# Side-chain replacements in an antibody Fv against Cas2

The target is the bacterial CRISPR-associated endoribonuclease Cas2: MMVLVSYDVSTSSPGGDKRLRKVAKACRDLGQRVQFSVFEIEVDPAQWTALRQRLCDLIDPDIDSLRFYHLGAKWEARVEHVGAKPSLDLKGPLIF

The starting Fv, numbered sequentially along each chain: VH: EVQLQQSGAELVRPGSSVKISCKGSGYPFIRHFVNWVKQRPGQGLEWIGQIFPLVDIINYNGKFKGKATLTADKSSSTAYMQLSSLTSEDSAVYFCASPSRETRTAMAFWGQGTSVTVSS VL: DIVLTQSPASLTVSLGQRATISCRASESLLFLDDNYLHWYQQKPGQPPKLLIYRASNLNSGIPARFSGSGSRTDFTLTINPVEADDVATYYCQQDDKEPVTFGGGTKLEIK

Predicted structure:
Amino acid sequence: MMVLVSYDVSTSSPGGDKRLRKVAKACRDLGQRVQFSVFEIEVDPAQWTALRQRLCDLIDPDIDSLRFYHLGAKWEARVEHVGAKPSLDLKGPLIF
Amino acid sequence: EVQLQQSGAELVRPGSSVKISCKGSGYPFIRHFVNWVKQRPGQGLEWIGQIFPLVDIINYNGKFKGKATLTADKSSSTAYMQLSSLTSEDSAVYFCASPSRETRTAMAFWGQGTSVTVSS
Amino acid sequence: DIVLTQSPASLTVSLGQRATISCRASESLLFLDDNYLHWYQQKPGQPPKLLIYRASNLNSGIPARFSGSGSRTDFTLTINPVEADDVATYYCQQDDKEPVTFGGGTKLEIK
């Protein structure tokens, strides 16, 4: 399965730099950086469950956020948001 | 063979808008970031922004927010850039560009460029 | 914004000589173990062509006489030996931090 992981970790808060590095390293262990704070992750469902849990445990949900774009076959995609609402200029984000 | 085919040259009036296209073939175009780059005559390169067509993740260079609007049609593997409120400063060649799987971010594939001329 | 400063602005070399182009970044481009600095060649009337990605990786189809080196803030593109086909403008580019930025370019000429 293929997931884009987009993260927004507040580095202005205490410990933010460390949280950012840990989030990035967790994504890097299973995927490839394809943009600034976006990783492409290709894993099986068990690996995804573990990574998702790890990422959720690493962030501060009051100030950090995660967005998961589950890329299906053809044109199918599903969006999941965890944590603080982003102030982003994104076209058509889907939060389920 | 990978190909990014852009729409033809545009001669437009100040204050109008123009929409240029970039059609990708030969690779999974809608599953990569498509970048847009401006080059004024005799000048360097300036990044406008990027779009991930499958899920419409869009990032703009702040200098081009309000000037450029990025969209995509994933069923036709085509990305679009609309430039609004055109002035002579918008006269340039505009490129679309995309990474390969191996380069991940570096722009391995380039369109031929679209010349936009804003006549005063 | 990360500023990329290229030097020299123009360079004239003889066929068969070594050309060296420098790119200095205002901030480190190292993200984990990769430097997000890329090199492009552009000939008049053509789009840019990717030569080197992530500081030192040779892009598919690019001759081995092109090489890249450097880390963090200081990067070098080397062309050795220079051939007539290398007359072009060369740009460095970073995508470590938003927005993506390019260097000002280096024109290479053959004497």

Every structure here, and every gain, loss or neutral effect, is a computational estimate rather than a measurement.

## Light-chain Phe31Trp + Asp95Ser + Asp96Ile

Q: How does a mutant with a larger ring and two fewer acids compare with the reference, the best design so far?

A: Predicted binding is greatly reduced, and the starting design remains the reference. There, Phe31 in CDR-L1 rests against the target's Ala24, Arg33 and Phe39. In CDR-L3, Asp96 forms a salt bridge with the target's Arg33, and Asp95 lies nearby. Losing both charges may be costly, but the mutant has no reliable modelled complex to inspect.

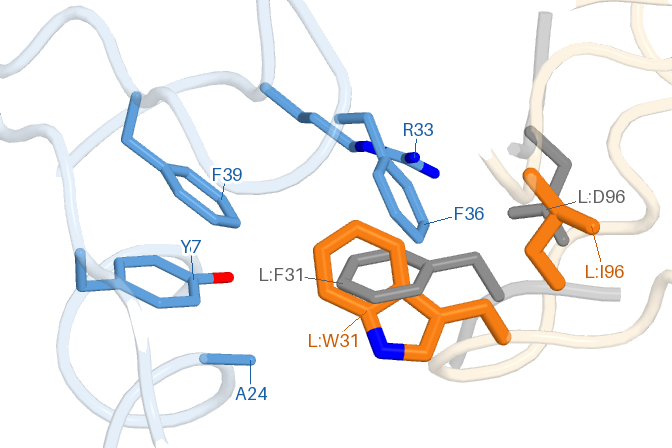
Light-chain Phe31Trp and Asp96Ile near the target's Ala24, Arg33 and Phe39, with old side chains gray, new ones orange and target residues blue. Here and below, any dashes link polar atoms that lie close in one sampled model; only those that persist from model to model count as bonds in the text.

## Heavy-chain Phe33Ser + light-chain Leu32Trp

Q: What if one chain loses a ring and the other gains one?

A: The mutant ranks far worse and cannot be placed with confidence. Heavy-chain Phe33 in CDR-H1 covers the target's Val34 and Gln35, while light-chain Leu32 meets its helical Ala24 and Arg28. Serine may leave a gap, or tryptophan may crowd the helix.

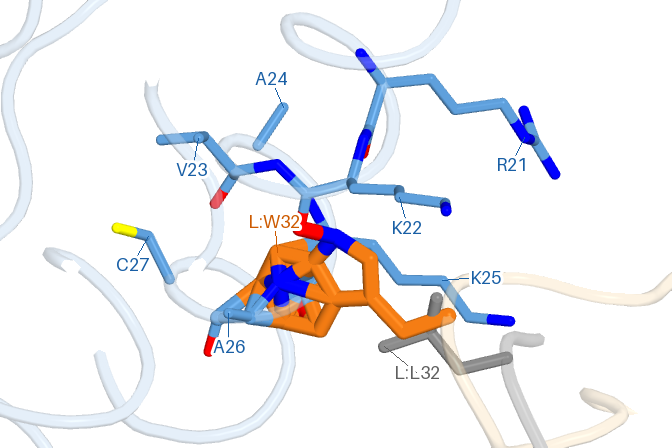
Light-chain Leu32Trp beside the target's Arg21, Ala24 and Lys25.

## Heavy-chain Asp56Gly

Q: What does removing this CDR-H2 side chain do?

A: It is predicted to impair binding severely, leaving the docking uncertain. Asp56 only grazes the target's Lys91, so its contacts do not explain a loss this large.

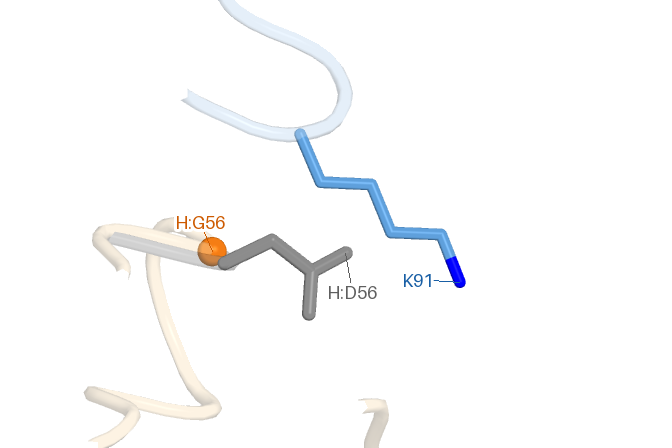
Heavy-chain Asp56Gly near the target's Lys91, overlaid on the reference pose.

## Heavy-chain Phe52Ile + Thr105Ile + light-chain Val100Asp

Q: How do two isoleucines and a new acid fare?

A: By the score they are far inferior, and no dependable pose emerges. In the reference, heavy-chain Phe52 contacts the target's Leu4 and Leu71, heavy-chain Thr105 its Val34, and light-chain Val100 its Phe36. A charge against that ring is plausibly unfavorable, though any of the replacements could be responsible.

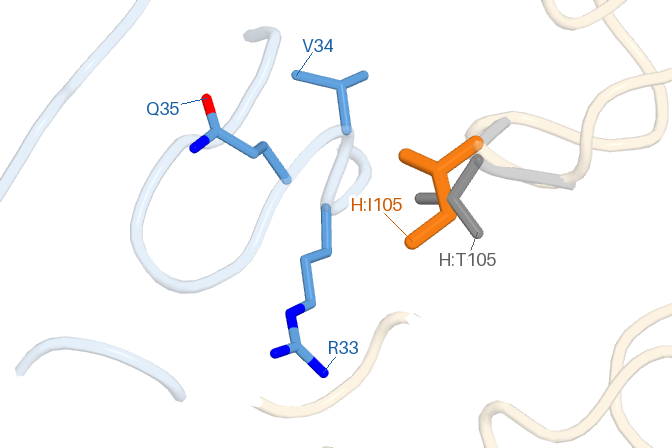
Heavy-chain Thr105Ile by the target's Arg33, Val34 and Gln35, overlaid on the reference pose.

## Heavy-chain Phe52Ser + Leu54Ile + light-chain Lys97Leu

Q: What comes of reshaping CDR-H2 while removing a CDR-L3 charge?

A: A much weaker binder is expected, with its position unresolved. Heavy-chain Phe52 and Leu54 together cover the target's Leu4, Leu71 and Trp75, whereas light-chain Lys97 only brushes its Phe36. Serine may cover too little of that hydrophobic patch.

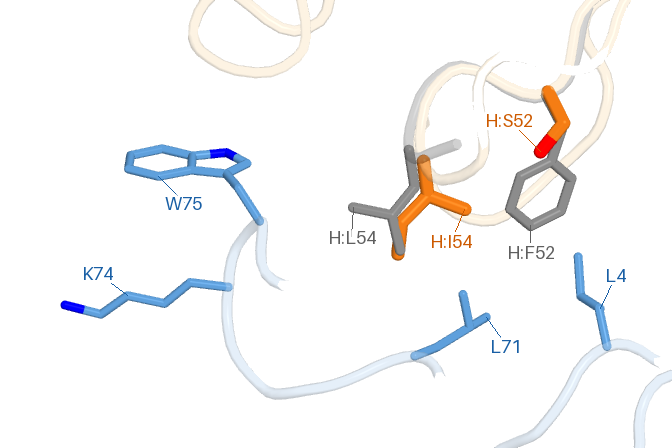
Heavy-chain Leu54Ile and Phe52Ser near the target's Leu4, Leu71 and Trp75, overlaid on the reference pose.

## Heavy-chain Leu54Gln + light-chain Asp34Ile

Q: What if one site turns polar and another nonpolar?

A: Predicted binding falls sharply, and the model settles on no clear arrangement. Glutamine probably suits the target's Leu71 and Trp75 less well than heavy-chain Leu54 does. Light-chain Asp34 has only marginal contact with the target's Arg28, but isoleucine would forfeit any charge attraction.

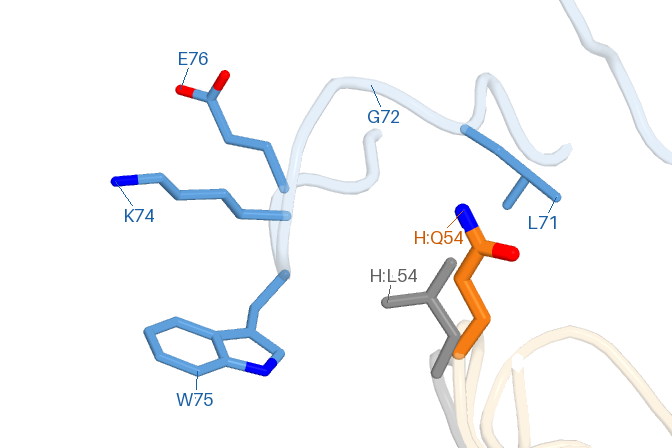
Heavy-chain Leu54Gln beside the target's Leu71 and Trp75, overlaid on the reference pose.

## Heavy-chain Thr105Arg + light-chain Asp96Ser

Q: How does a more positive pair of CDR3 loops perform?

A: It ranks far worse, without a trustworthy pose. Heavy-chain Thr105 lies against the target's Val34, and light-chain Asp96 pairs with its Arg33. Adding a cation while removing an acid may disfavor approach to that arginine.

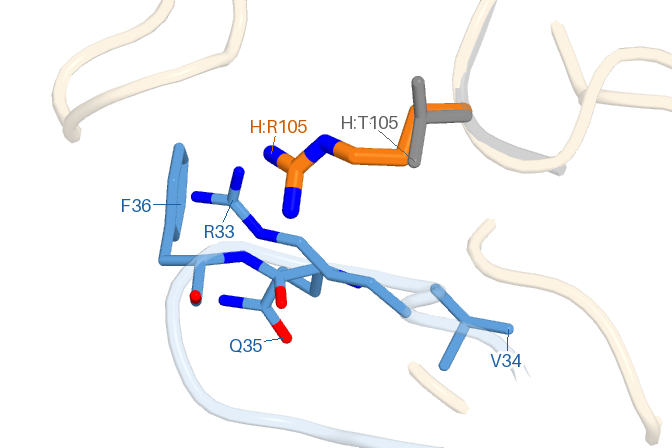
Heavy-chain Thr105Arg near the target's Arg33 and Val34, overlaid on the reference pose.

## Heavy-chain Gln50Glu + Arg104Thr + light-chain Val100Leu

Q: What follows from two charge changes and a longer aliphatic side chain?

A: The combination is predicted to impair binding greatly. Heavy-chain Gln50 hydrogen-bonds to the target's Gln35, heavy-chain Arg104 leans on its Gln32, and light-chain Val100 meets its Phe36. Glutamate lacks the amide's hydrogen-bond donor, but with no credible complex the cause stays open.

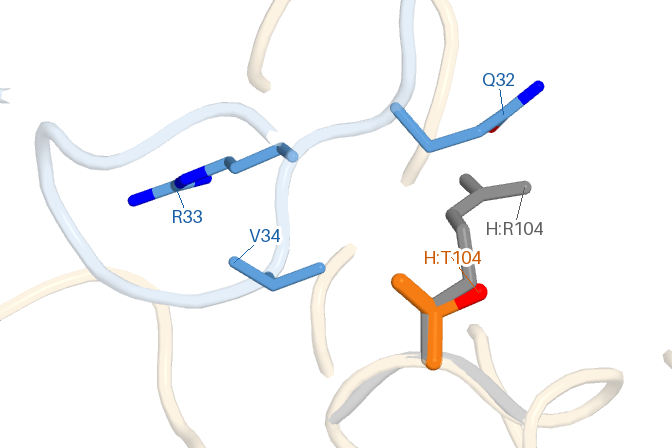
Heavy-chain Arg104Thr by the target's Gln32, Arg33 and Val34, overlaid on the reference pose.

## Light-chain Phe31Gly + Glu98Arg

Q: What happens when a ring is deleted and a charge reversed?

A: The mutant is far inferior by the score, and its placement is doubtful. Glycine cannot reproduce Phe31's contact with the target's Ala24, Arg33 and Phe39. Glu98 borders the target's Phe36, and arginine there may be unwelcome so close to the target's Arg33.

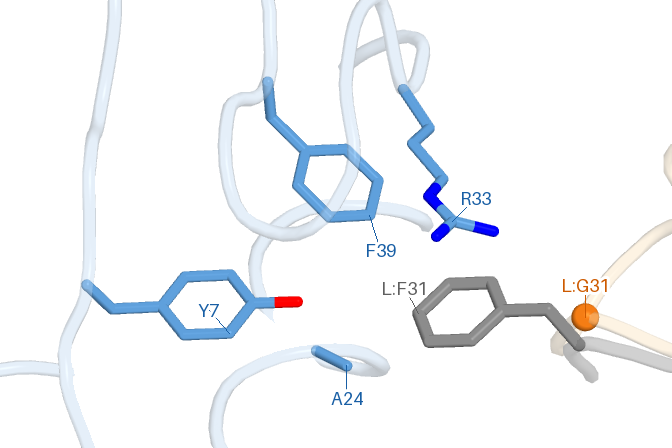
Light-chain Phe31Gly near the target's Ala24, Arg33 and Phe39, overlaid on the reference pose.

## Heavy-chain Arg104Gly

Q: What does removing this CDR-H3 side chain do?

A: Predicted binding is improved, and this mutant becomes the reference. Arg104 rested on the target's Gln32; glycine only skims Gln32 through Val34. New contacts appear elsewhere: heavy-chain Arg101 makes a backbone hydrogen bond with the target's Gln32, heavy-chain Ser75 meets its Trp75, and light-chain Leu32 reaches its Arg21. Shedding bulk and positive charge may let the loop settle against this strand.

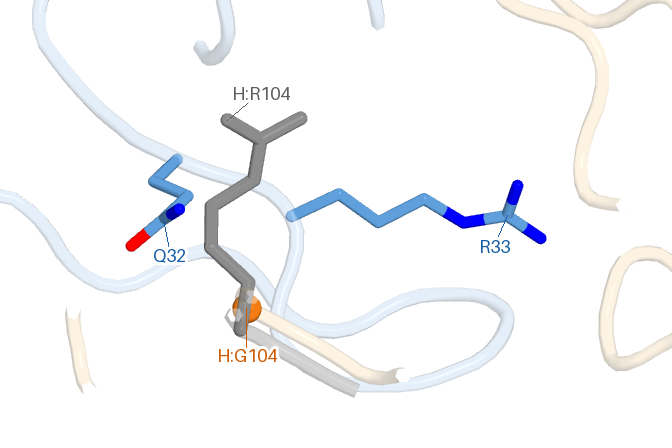
Heavy-chain Arg104Gly beside the target's Gln32 and Arg33.

## Light-chain Phe31Pro + Leu32Phe

Q: What if the CDR-L1 phenylalanine moves along by one, with proline in its place?

A: The mutant ranks far worse. Pro31 gives up the target's Ala24 and Arg33 and merely brushes its Arg21. Phe32 contacts the target's Leu20, Arg21 and Ala24, with a backbone hydrogen bond to Arg28. The salt bridge to Arg33 passes from light-chain Asp96 to Asp95, and heavy-chain Trp47 leaves the target's Phe36. The new helix contacts apparently cannot compensate.

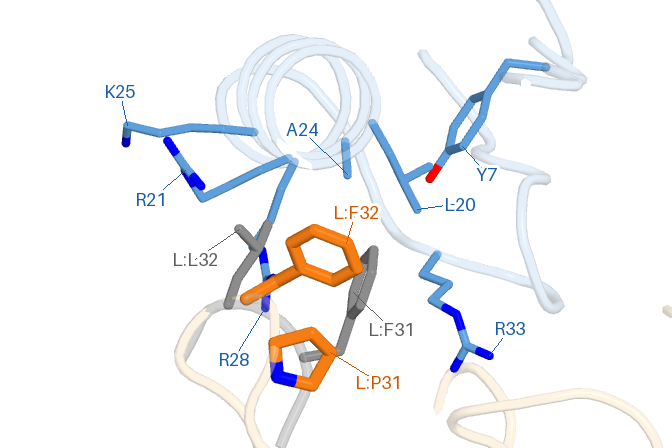
Light-chain Leu32Phe and Phe31Pro near the target's Arg21, Ala24, Arg28 and Arg33.

## Light-chain Phe31Ser + Asp96Glu

Q: How does a small polar residue combine with a longer acid?

A: Predicted binding is reduced. Glu96 keeps both the salt bridge and the backbone hydrogen bond to the target's Arg33, but Ser31 hardly reaches that residue and loses Ala24. Heavy-chain Trp47 also leaves the target's Phe36, and light-chain Leu32 its Arg21. The missing ring is the likelier cause, though it is not tested alone.

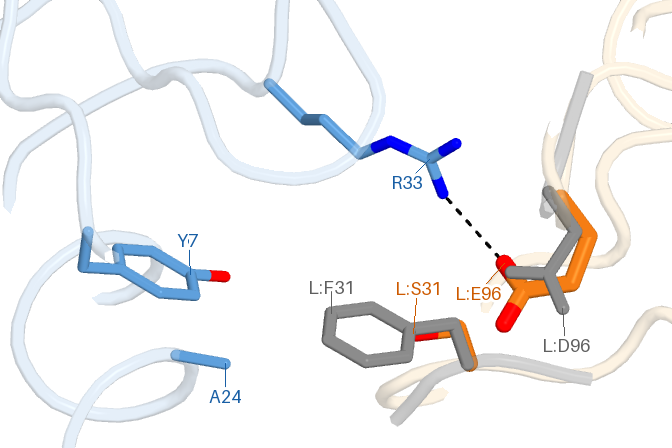
Light-chain Asp96Glu and Phe31Ser near the target's Tyr7, Ala24 and Arg33.

## Heavy-chain Gln50Ser + Asp56Gly + light-chain Asp96Thr

Q: What results from a shorter polar residue and two fewer acids?

A: A stronger binder is expected, and all three replacements enter the reference. Heavy-chain Ser50 keeps the hydrogen bond to the target's Gln35, while Gly56 has no persistent contact. Light-chain Thr96 loses its bonds to the target's Arg33, but neighboring Asp95 takes over the salt bridge, and heavy-chain Thr105 gains contact with that arginine. No single replacement can be credited. Asp56Gly alone ranked far worse in the starting design, so its effect seems to depend on context.

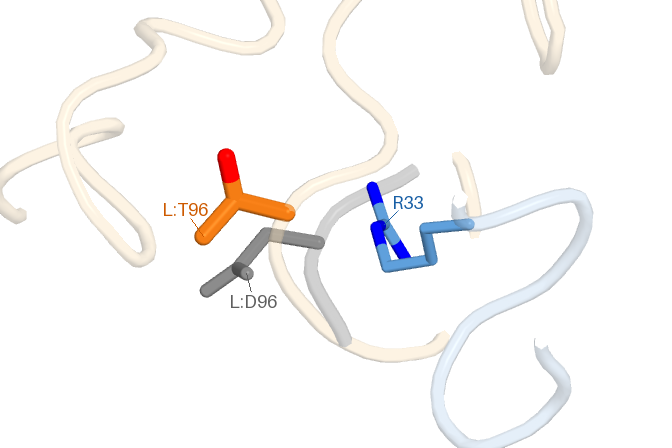
Light-chain Asp96Thr beside the target's Arg33.

## Heavy-chain Phe33Trp

Q: What does a larger ring do in CDR-H1?

A: It is predicted to impair binding greatly. Phe33 now touches the target's Val34, Gln35 and Val38; tryptophan keeps the first two but loses Val38. Heavy-chain Arg31 also loses its hydrogen bond to the backbone of the target's Lys74. The indole may be too large, displacing the loop.

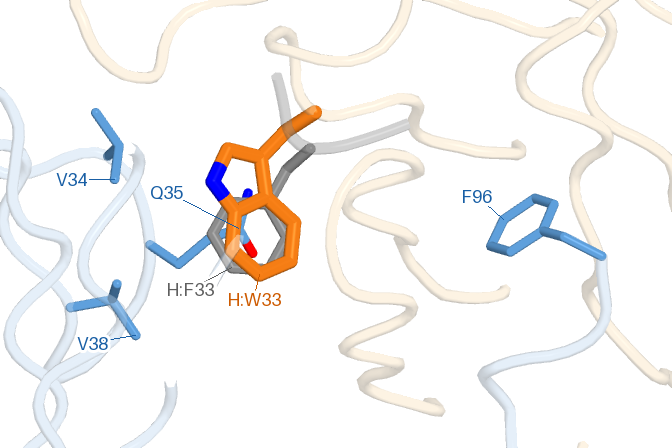
Heavy-chain Phe33Trp near the target's Val34, Gln35 and Val38.

## Heavy-chain Phe52His + Ile57Leu

Q: How do a smaller ring and a differently branched side chain fare in CDR-H2?

A: The pair is superior by the score and is carried forward. His52 retains the target's Leu4 but not Leu71, while Leu57 keeps its Tyr69 and adds Val38. Heavy-chain Val55 gains the target's Leu4, and light-chain Asp95 its Phe36. Heavy-chain Trp47 loses Phe36, and Arg31 its bond to the target's Lys74. A better overall fit against the strands may outweigh these losses.

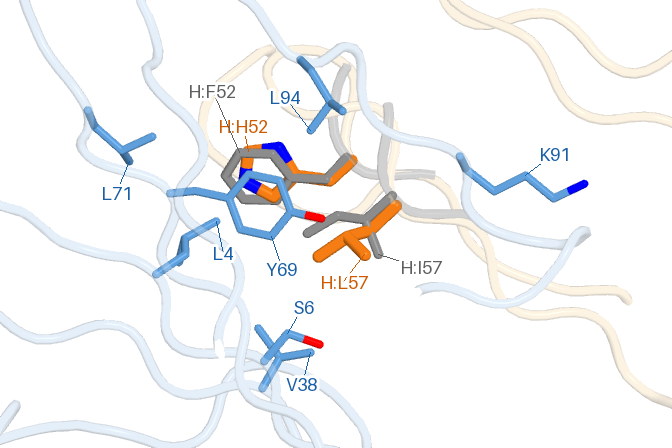
Heavy-chain Ile57Leu and Phe52His near the target's Leu4, Val38, Tyr69 and Leu71.

## Heavy-chain Thr103Val + light-chain Glu98Met

Q: What if both CDR3 loops become more hydrophobic?

A: The mutant ranks far worse. Heavy-chain Val103, like threonine, scarcely meets the target's Gln32. Light-chain Met98 adds the target's Gln35 to its Phe36 contact, and heavy-chain Arg101 gains a salt bridge to the target's Glu40. However, light-chain Asp95 and Val100 both lose Phe36, suggesting that methionine disturbs the cradle around that ring.

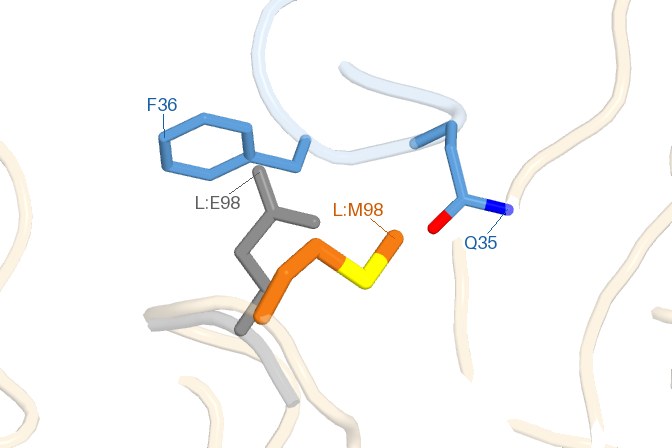
Light-chain Glu98Met beside the target's Gln35 and Phe36.

## The resulting design

The best design carries heavy-chain Gln50Ser + Phe52His + Asp56Gly + Ile57Leu + Arg104Gly and light-chain Asp96Thr. It ranks far better than the start, with a confidently predicted interface.

Its sequence: VH: EVQLQQSGAELVRPGSSVKISCKGSGYPFIRHFVNWVKQRPGQGLEWIGSIHPLVGLINYNGKFKGKATLTADKSSSTAYMQLSSLTSEDSAVYFCASPSRETGTAMAFWGQGTSVTVSS VL: DIVLTQSPASLTVSLGQRATISCRASESLLFLDDNYLHWYQQKPGQPPKLLIYRASNLNSGIPARFSGSGSRTDFTLTINPVEADDVATYYCQQDTKEPVTFGGGTKLEIK

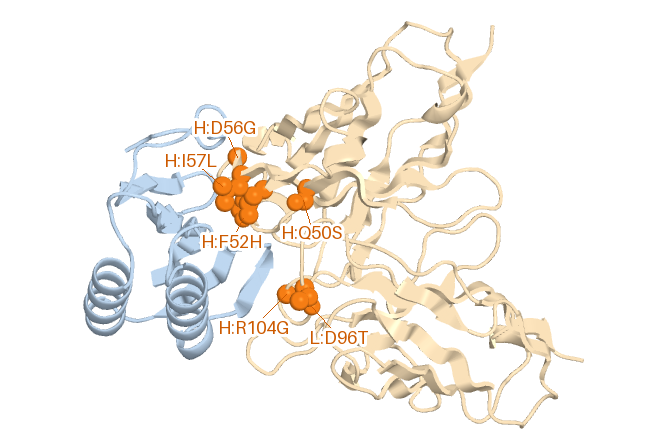
The whole final complex, with Cas2 pale blue, the Fv pale orange and side chains differing from the start as orange spheres.

## What Cas2 wants from a binder

Along the target's Gln32 to Phe36 stretch, the predictions favor an acid facing Arg33 (light-chain Asp95), polar partners for Gln35 (heavy-chain Ser50 and Asn59), and phenylalanines at heavy-chain 33 and light-chain 31. They favor glycine over arginine at heavy-chain 104, and light-chain Asp95, Glu98 and Val100 around the target's Phe36.

The target's Leu4, Val38, Tyr69, Leu71 and Trp75 suit moderately sized, mostly nonpolar partners: heavy-chain His52, Leu54, Val55 and Leu57. Its helix takes light-chain Leu32, with Asp34 pairing with the target's Arg28. Heavy-chain Arg101 adds a salt bridge to the target's Glu42, and heavy-chain Arg31 and Lys74 hydrogen-bond to the target's backbone at Gly72 and Trp75.

The predictions disfavor tryptophan at heavy-chain 33. They also caution against replacing light-chain Phe31, making heavy-chain 54 polar, adding positive charge near the target's Arg33 or disturbing the residues around its Phe36, though these warnings rest on combined replacements.